Student: The target is a DUF4254 domain-containing protein.

Its sequence is: MYLHEEGKNDPLSSEPLQQKAMEILRLVRALHDAAQADDTDLTEDTELMMEREALDILMGNALLIPGKIRANIQVEAYWLRMENAVLIKRAAMEIQSMVHQLLFRHPDWQDYADMIIEEVEQFRGLFINWVGRFDSSIDPDDGWGLFDRNT

The starting minibinder is: MDFSIFPDEDKPVVALLAARYAVRKYAASGDPAILEEAEELLDEVLEIDPSLEEDVAELRRQLEEAKRRHS

A model of the two together, with the target as the first chain:
Amino acid sequence: MYLHEEGKNDPLSSEPLQQKAMEILRLVRALHDAAQADDTDLTEDTELMMEREALDILMGNALLIPGKIRANIQVEAYWLRMENAVLIKRAAMEIQSMVHQLLFRHPDWQDYADMIIEEVEQFRGLFINWVGRFDSSIDPDDGWGLFDRNT
Amino acid sequence: MDFSIFPDEDKPVVALLAARYAVRKYAASGDPAILEEAEELLDEVLEIDPSLEEDVAELRRQLEEAKRRHS
């Protein structure tokens, strides 16, 4: 494990999607931490506080992704796997779109924003393959009428 | 690329991922300026954290393969 390690007996330790999620989390966390170090005064500047909220939302999305991937391995129903996948997709898309918000106040962070955007693009490719591995034949009714795909 | 904005605990992983990103950009473009950037970043990763030697070695191998494709 050269970038991160989730334990050698962990079934996700060799899962490329989870490895990528952890890399994205580390990049987002690094930017979040850099922003906190830059703002040592607890000012009441509304623009700065809105940026802090955006960074917290980025961090929340970056944490959600590996958590939902892990939850998915305990689930067999196709509809539930797909529901988790939708939440993961939305979190990844929001990271990619929200990182652009940082460039308004941090134009010198362009390279880091570009790195995160590229890592999310790589995540998307792995995500497509991961979703393609779901077993659609295990597809009980969800009881809510959303995923009634049985014929 | 300026890693000084990050806390020391984050510098190794950011630097390593930046080097990987530069290697990918060179592999796609063959641009000599990007090759120079990738080489400098790989050296900088080891200056920041020598324990990443194996990770850097793998990226250097990938960089050399990309150089052959573009030569």
């Amino acid at each position: 494990m050269y970038l991160h390690e989730e334990g050698k007996n962990d079934p996700l330790s060799s899962e490329p999607l989870q490895q990528k999620a952890m890399e994205i989390l580390r990049l987002v966390r690094a930017l979040h931490d850099a922003a906190q170090a830059d703002d040592t005064d607890l000012t009441e500047d509304t623009e700065l506080m809105m940026e802090r909220e955006a960074l917290d939302i980025l961090m929340g999305n970056a944490l959600l992704i590996p958590g939902k991937i892990r939850a998915n391995i305990q689930v067999e129903a196709y509809w539930l796997r797909m529901e988790n996948a939708v939440l993961i997709k939305r979190a990844a898309m929001e990271i990619q779109s929200m990182v652009h918000q940082l460039l308004f106040r941090h134009p010198d962070w362009q390279d880091y924003a570009d790195m995160i955007i590229e890592e999310v693009e790589q995540f998307r490719g792995l995500f497509i393959n991961w979703v393609g591995r779901f077993d659609s034949s295990i597809d009980p009714d969800d009881g809510w009428g959303l995923f009634d795909r049985n014929t | 690329m300026d890693f000084s904005i990050f806390p020391d605990e984050d510098k190794p992983v950011v630097a390593l991922l930046a080097a990987r990103y530069a290697v990918r950009k060179y592999a796609a473009s063959g641009d000599p300026a990007i090759l120079e950037e990738a080489e400098e970043l790989l050296d900088e990763v080891l200056e920041i954290d020598p324990s990443l030697e194996e990770d850097v070695a793998e990226l250097r191998r990938q960089l050399e393969e990309a150089k052959r494709r573009h030569s």

Tutor: All the structures and effects on binding we discuss are computed predictions, with no laboratory measurement behind them.

Student: What happens with F6M/R20H? The binder's loop residue F6 rests on target A30, L31, A34 and Y112. Its R20, in helix 1, forms salt bridges with target E23 and E119, close to K20.

Tutor: This mutant is expected to reduce affinity greatly. M6 keeps all but the A34 contact, H20 has no stable partner, and binder V14 loses target L27. The missing salt bridges are a plausible cause, though either edit could contribute.

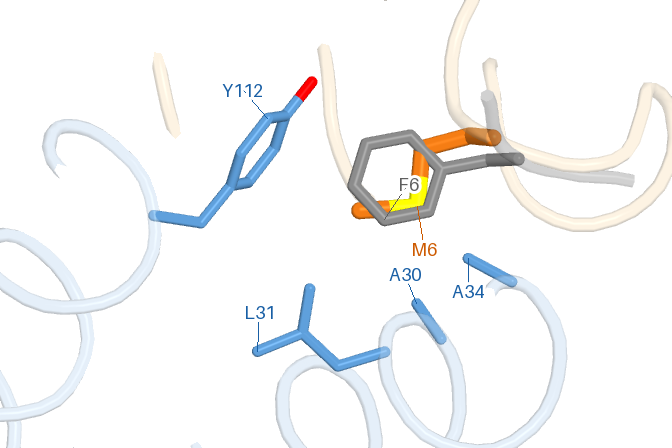
F6M beside target A30, L31, A34 and Y112, with the old side chain gray, the new one orange and target residues blue. These views use one predicted model apiece and draw its polar contacts as dashes; the text counts only contacts that most of the models share.

Student: And D2N/L17I? The binder's D2 makes a backbone hydrogen bond to target Y112, while its L17, in helix 1, touches target E23 and L27.

Tutor: Predicted affinity is essentially unchanged, so the starting design stays. N2 keeps the hydrogen bond, as suits a backbone interaction. I17 adds target M115 and E119 to the old contacts, with no apparent net benefit.

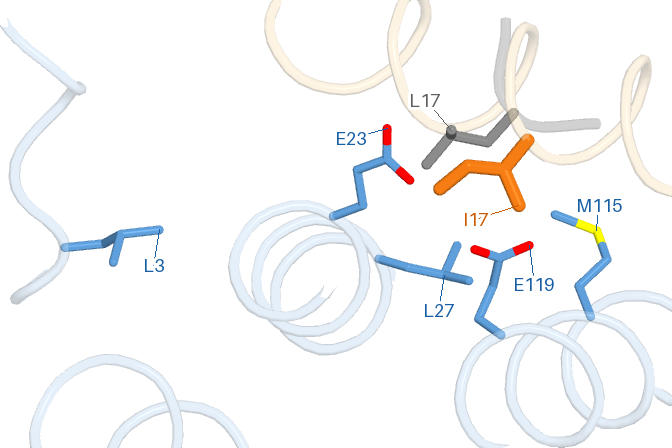
L17I among target E23, L27, M115 and E119.

Student: The binder's loop residue P7 lies against target D33. What does P7D do?

Tutor: The predicted effect is positive, making this the best design so far. D7 puts a negative charge near D33, while binder E9 loses its own unfavorable approach to that residue. This exchange of repulsions does not clearly explain the gain.

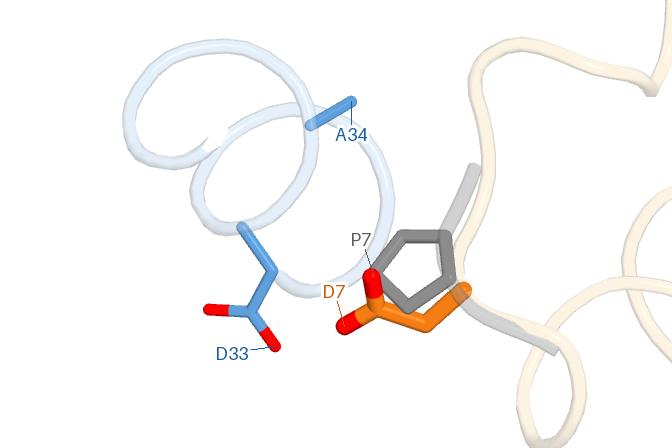
P7D next to target D33 and A34.

Student: What about V13T? In binder helix 1, V13 leans on target R26.

Tutor: It is predicted to destabilize the complex. T13 still touches R26, but has a hydroxyl in place of a methyl group, which may be a poorer match for the hydrocarbon stem of the arginine.

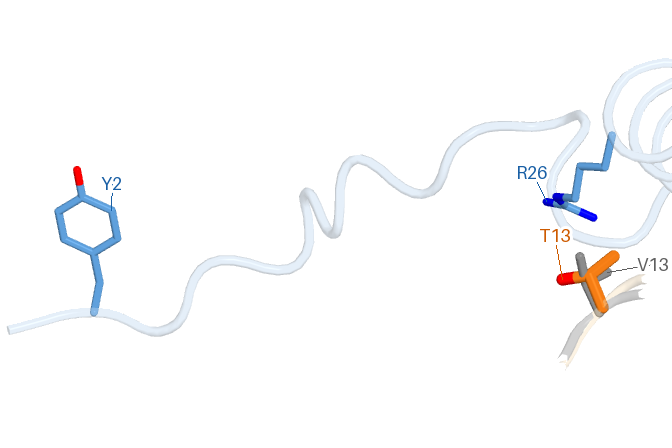
V13T with target Y2 and R26.

Student: The binder's M1 sits against target D111, Y112 and M115. How does M1R fare?

Tutor: It is expected to enhance affinity, and joins P7D in the best design so far. R1 trades the methionine's packing for a salt bridge with D111, and binder V14 gains contact with target Y112. A positive charge probably suits this acidic edge of the site.

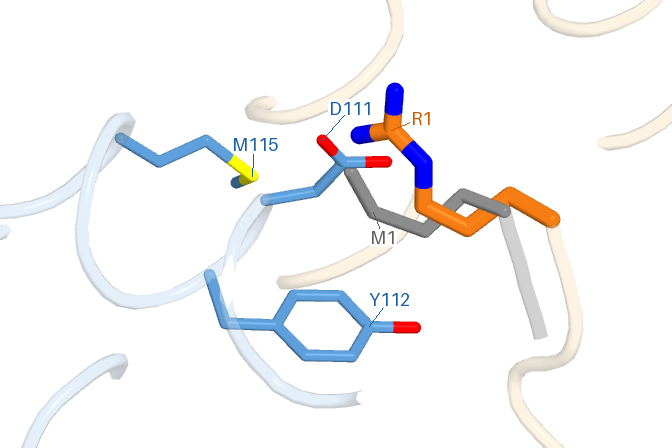
M1R near target D111, Y112 and M115.

Student: Suppose that arginine, paired with target D111, becomes alanine in R1A?

Tutor: The predicted effect is negative. A1 makes no lasting contact with the target, presumably because a methyl group offers neither the reach nor the charge to engage D111.

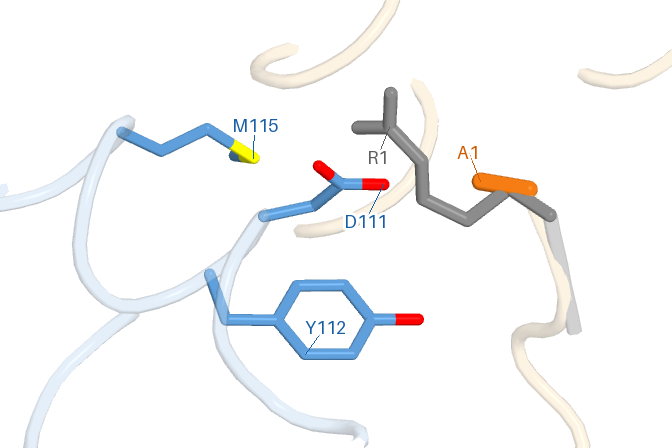
R1A alongside target D111, Y112 and M115.

Student: And if R1N replaces the same salt-bridging arginine with a polar side chain?

Tutor: That is expected to reduce affinity sharply, so R1 stays. The short, neutral N1 also finds no stable partner, suggesting that polarity alone is insufficient. The contacts do not explain why it fares worse than alanine.

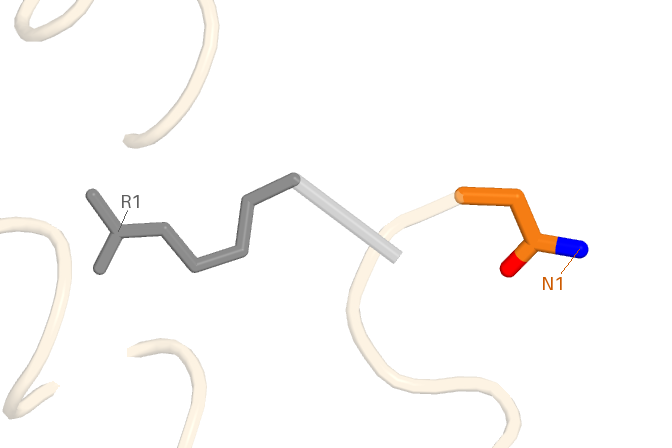
R1N, with the old binder laid onto the new pose.

Student: What about R20Y/Y21K? Binder R20 pairs with target E23 and E119, and its neighbor Y21 lies across target D114, M115 and E118.

Tutor: The pair is predicted to destabilize the complex severely. The binder cannot be placed reliably, so its new contacts are unknown. Tyrosine cannot replace the arginine's salt bridges, which may matter, but the two edits are not separated here.

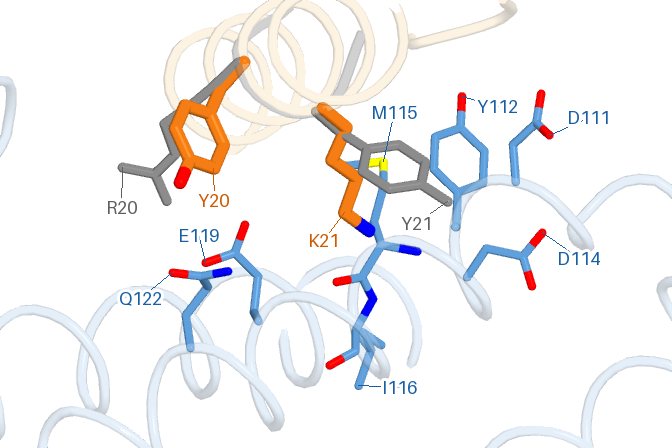
R20Y/Y21K laid onto the earlier design's pose, near target D114, M115, E119 and Q122.

Student: How does F6M/V13E do? At this stage binder F6 contacts target A30, L31 and Y112, and binder V13 contacts target R26.

Tutor: The predicted effect is strongly negative, and no dependable binding arrangement emerges. Glutamate might look like a partner for R26, but losing both an aromatic ring and a nonpolar valine may cost too much packing.

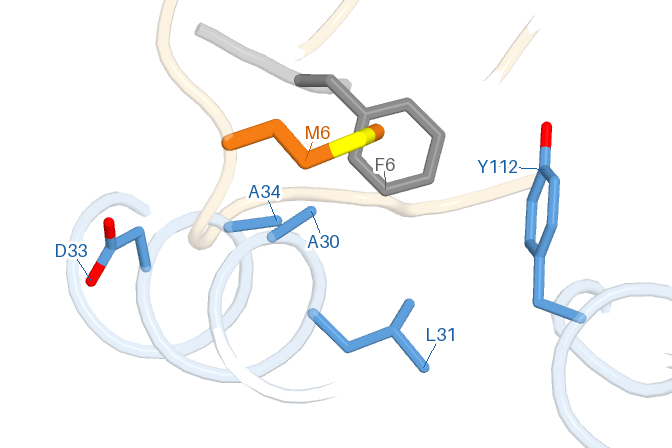
F6M overlaid on the earlier design's pose, with target A30, L31, A34 and Y112.

Student: Binder L17 now touches target Y2, E23 and L27. What comes of L17M?

Tutor: The predicted effect is neutral, and the edit is not kept. M17 holds on to E23 and L27 and swaps Y2 for target E119, while binder D10 gains a salt bridge with target R26. Methionine seems to fill this space about as well as leucine.

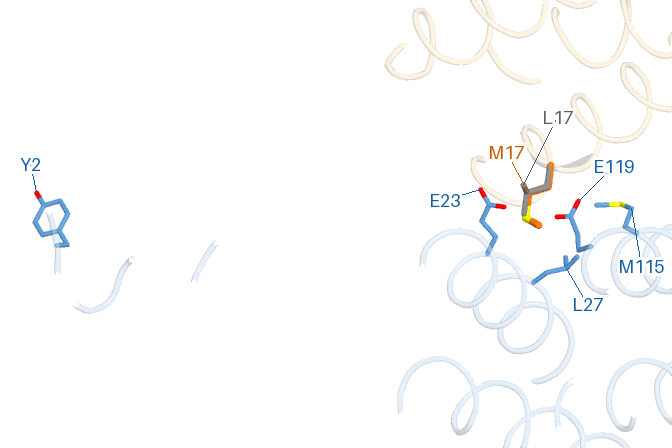
L17M among target Y2, E23, L27 and E119.

Student: What if V13K puts lysine where the binder's valine meets target R26?

Tutor: It is expected to reduce affinity greatly, and the binder's placement becomes uncertain. Repulsion from R26 is plausible. Taken with the threonine and glutamate mutants, this suggests a broader preference for a nonpolar side chain here.

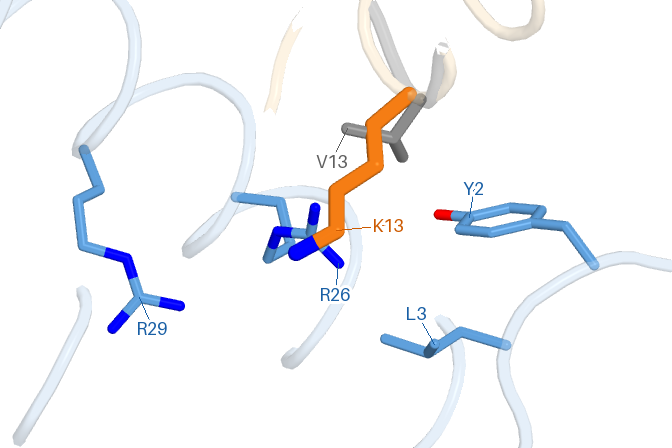
V13K superimposed on the earlier design's pose, beside target Y2, L3, R26 and R29.

Student: And R20P, at the binder arginine that bridges target E23 and E119?

Tutor: This is predicted to destabilize the complex heavily, leaving no trustworthy pose. Proline removes the positive charge and may also distort helix 1. Every mutant lacking R20 fares much worse, which points to its salt bridges as an anchor.

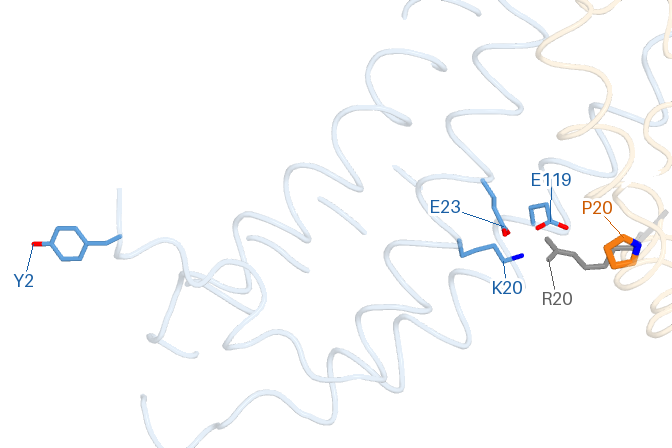
R20P with target K20, E23 and E119.

Student: E9, in binder helix 1, only grazes target R26. What does E9Q do?

Tutor: Affinity is expected to stay about level, and E9 is retained. Q9 is just as marginal a contact, so its charge probably matters little.

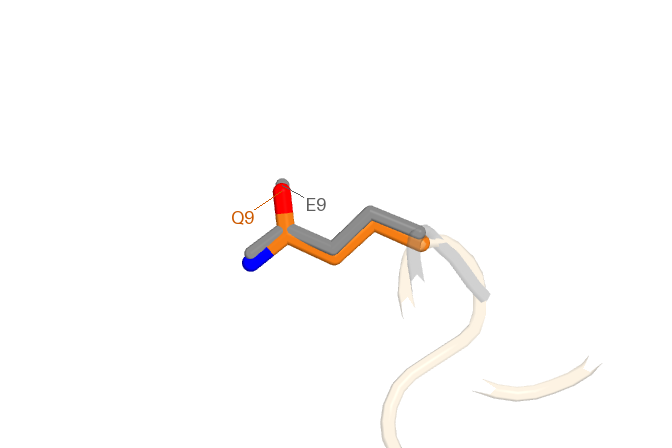
E9Q, with no target residue close enough to be drawn.

Student: The binder's loop residue F3 brushes target Y112. How about F3Y?

Tutor: Predicted stability hardly changes, so F3 remains. Y3 touches Y112 just as lightly, and binder D2 loses its backbone hydrogen bond to that residue. The added hydroxyl appears to find nothing useful to do.

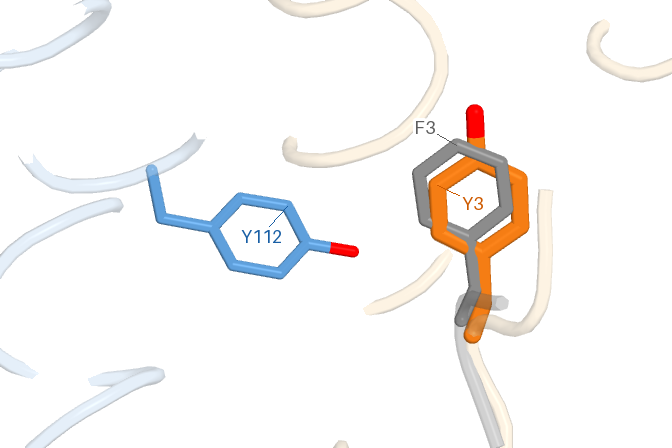
F3Y beside target Y112.

Student: What about V13L/Y21R? The binder's valine meets target R26, and its tyrosine covers target D114, M115 and E118.

Tutor: The predicted effect is neutral, and neither edit is carried forward. L13 keeps a nonpolar side chain against R26. R21 loses D114 but still lies along M115 and E118, forming a salt bridge with the latter that may compensate for the missing ring.

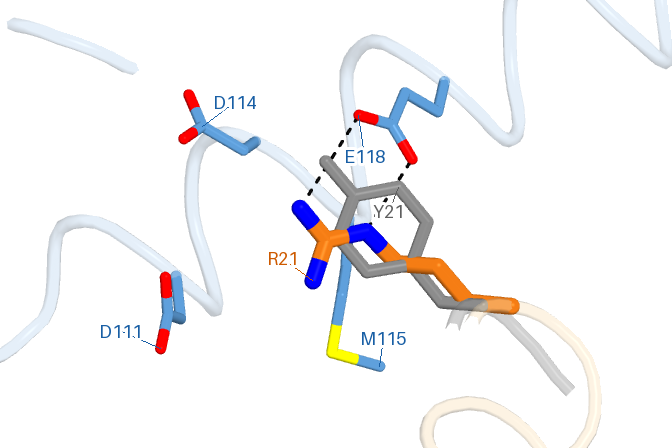
Y21R near target D114, M115 and E118.

Student: And F6V/L16V? Binder F6 sits against target A30, L31 and Y112, while L16, in binder helix 1, touches target Y2.

Tutor: This mutant is expected to reduce affinity substantially. V6 reaches only A30, and V16 has no stable contact. Binder D2 and V14 also lose target Y112, and binder I5 loses target W109. Valine may be too small to seat the loop, though L16V could share the blame.

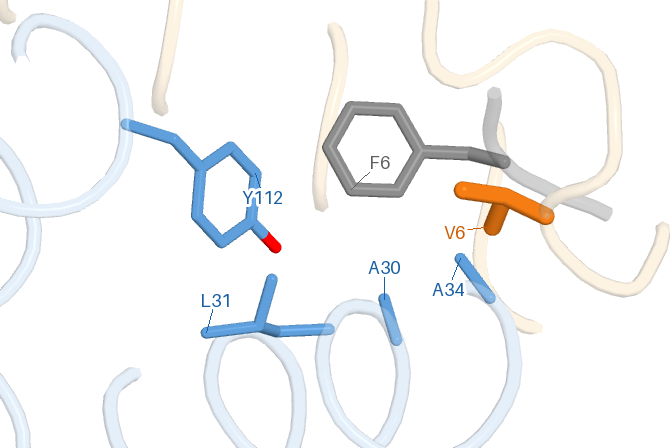
F6V facing target A30, L31, A34 and Y112.

Student: E47, in binder helix 2, has no regular contact with the target. What happens with E47A?

Tutor: Predicted affinity is much the same, and the edit is dropped. A47 makes no contact either, so this position probably lies outside the interface.

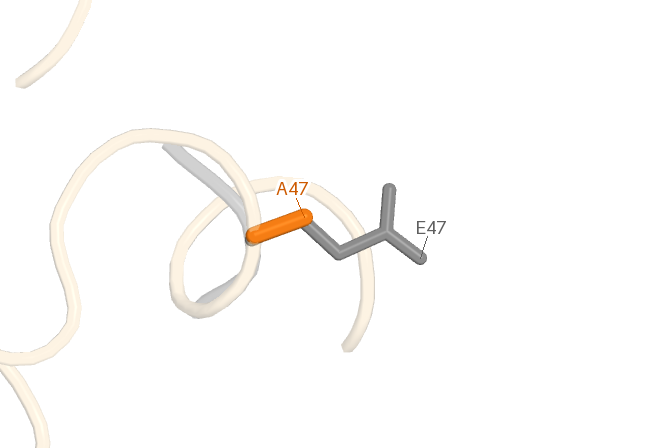
E47A, with no target residue near enough to show.

Student: How does D10H/L17Y fare? In helix 1, binder D10 touches target A30 and sits near the similarly charged D33. Binder L17 contacts target Y2, E23 and L27.

Tutor: It is predicted to stabilize the complex and becomes the best design so far. H10 nestles against target R29, A30 and D33, hydrogen bonding to D33. Y17 keeps E23 and L27, gives up Y2 and hydrogen bonds to target R26, while binder V14 loses target L27. Relieved repulsion and the new hydrogen bonds probably help, but neither edit can be credited alone.

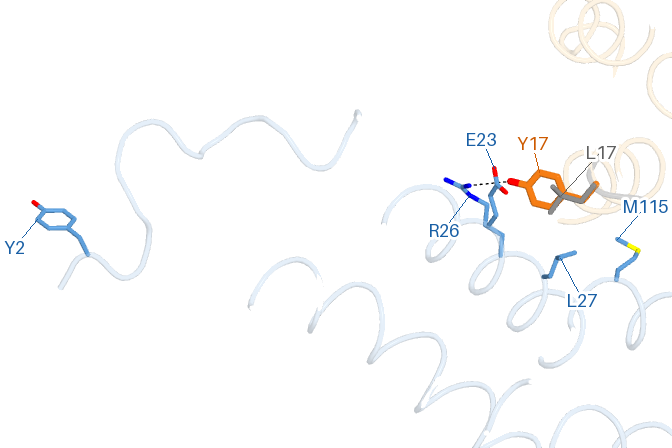
L17Y among target Y2, E23, R26, L27 and M115.

Student: What does H10F do to that binder histidine's contacts with target R29, A30 and D33?

Tutor: The predicted effect is negative. F10 still touches R29 and A30 but loses D33 and its hydrogen bond. Among other shifts, binder Y17 moves its hydrogen bond from target R26 to E23, and binder A18 loses target M115. A ring alone seems insufficient, implying that histidine's polar nitrogens matter.

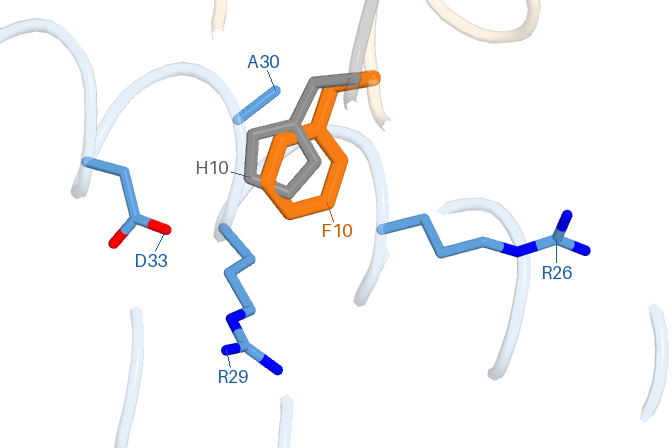
H10F beside target R26, R29, A30 and D33.

Student: Which design comes out best overall?

Tutor: The one carrying M1R/P7D/D10H/L17Y, which is expected to enhance affinity greatly over the start.

Its sequence is: RDFSIFDDEHKPVVALYAARYAVRKYAASGDPAILEEAEELLDEVLEIDPSLEEDVAELRRQLEEAKRRHS

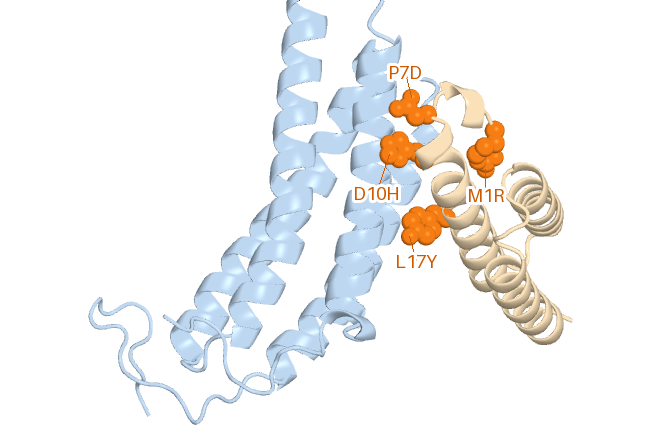
The whole final complex, with the target pale blue, the binder pale orange and side chains that differ from the start as orange spheres.

Student: So what does this target want from a binder?

Tutor: The predictions favor nonpolar packing bordered by partners for the target's acidic residues. In the binder's loop, that means a large aromatic F6 against target A30, L31 and Y112, although F6 is only ever changed alongside another residue. Arginine is preferred at binder position 1. It initially pairs with target D111 but rests on Y112 in the final design, so reach may count as well as charge.

Along binder helix 1, they favor R20 bridging target E23 and E119, a hydrogen-bonding histidine at position 10 facing target D33, and a nonpolar residue at 13. Binder position 17 accepts several bulky side chains over target E23 and L27, with tyrosine favored in combination with H10. Position 21 appears to suit tyrosine, or perhaps arginine, along target M115 and E118.

They argue against short side chains at binder position 1, shrinking F6, a purely nonpolar ring at 10, polar or charged residues at 13, and giving up the arginine at 20.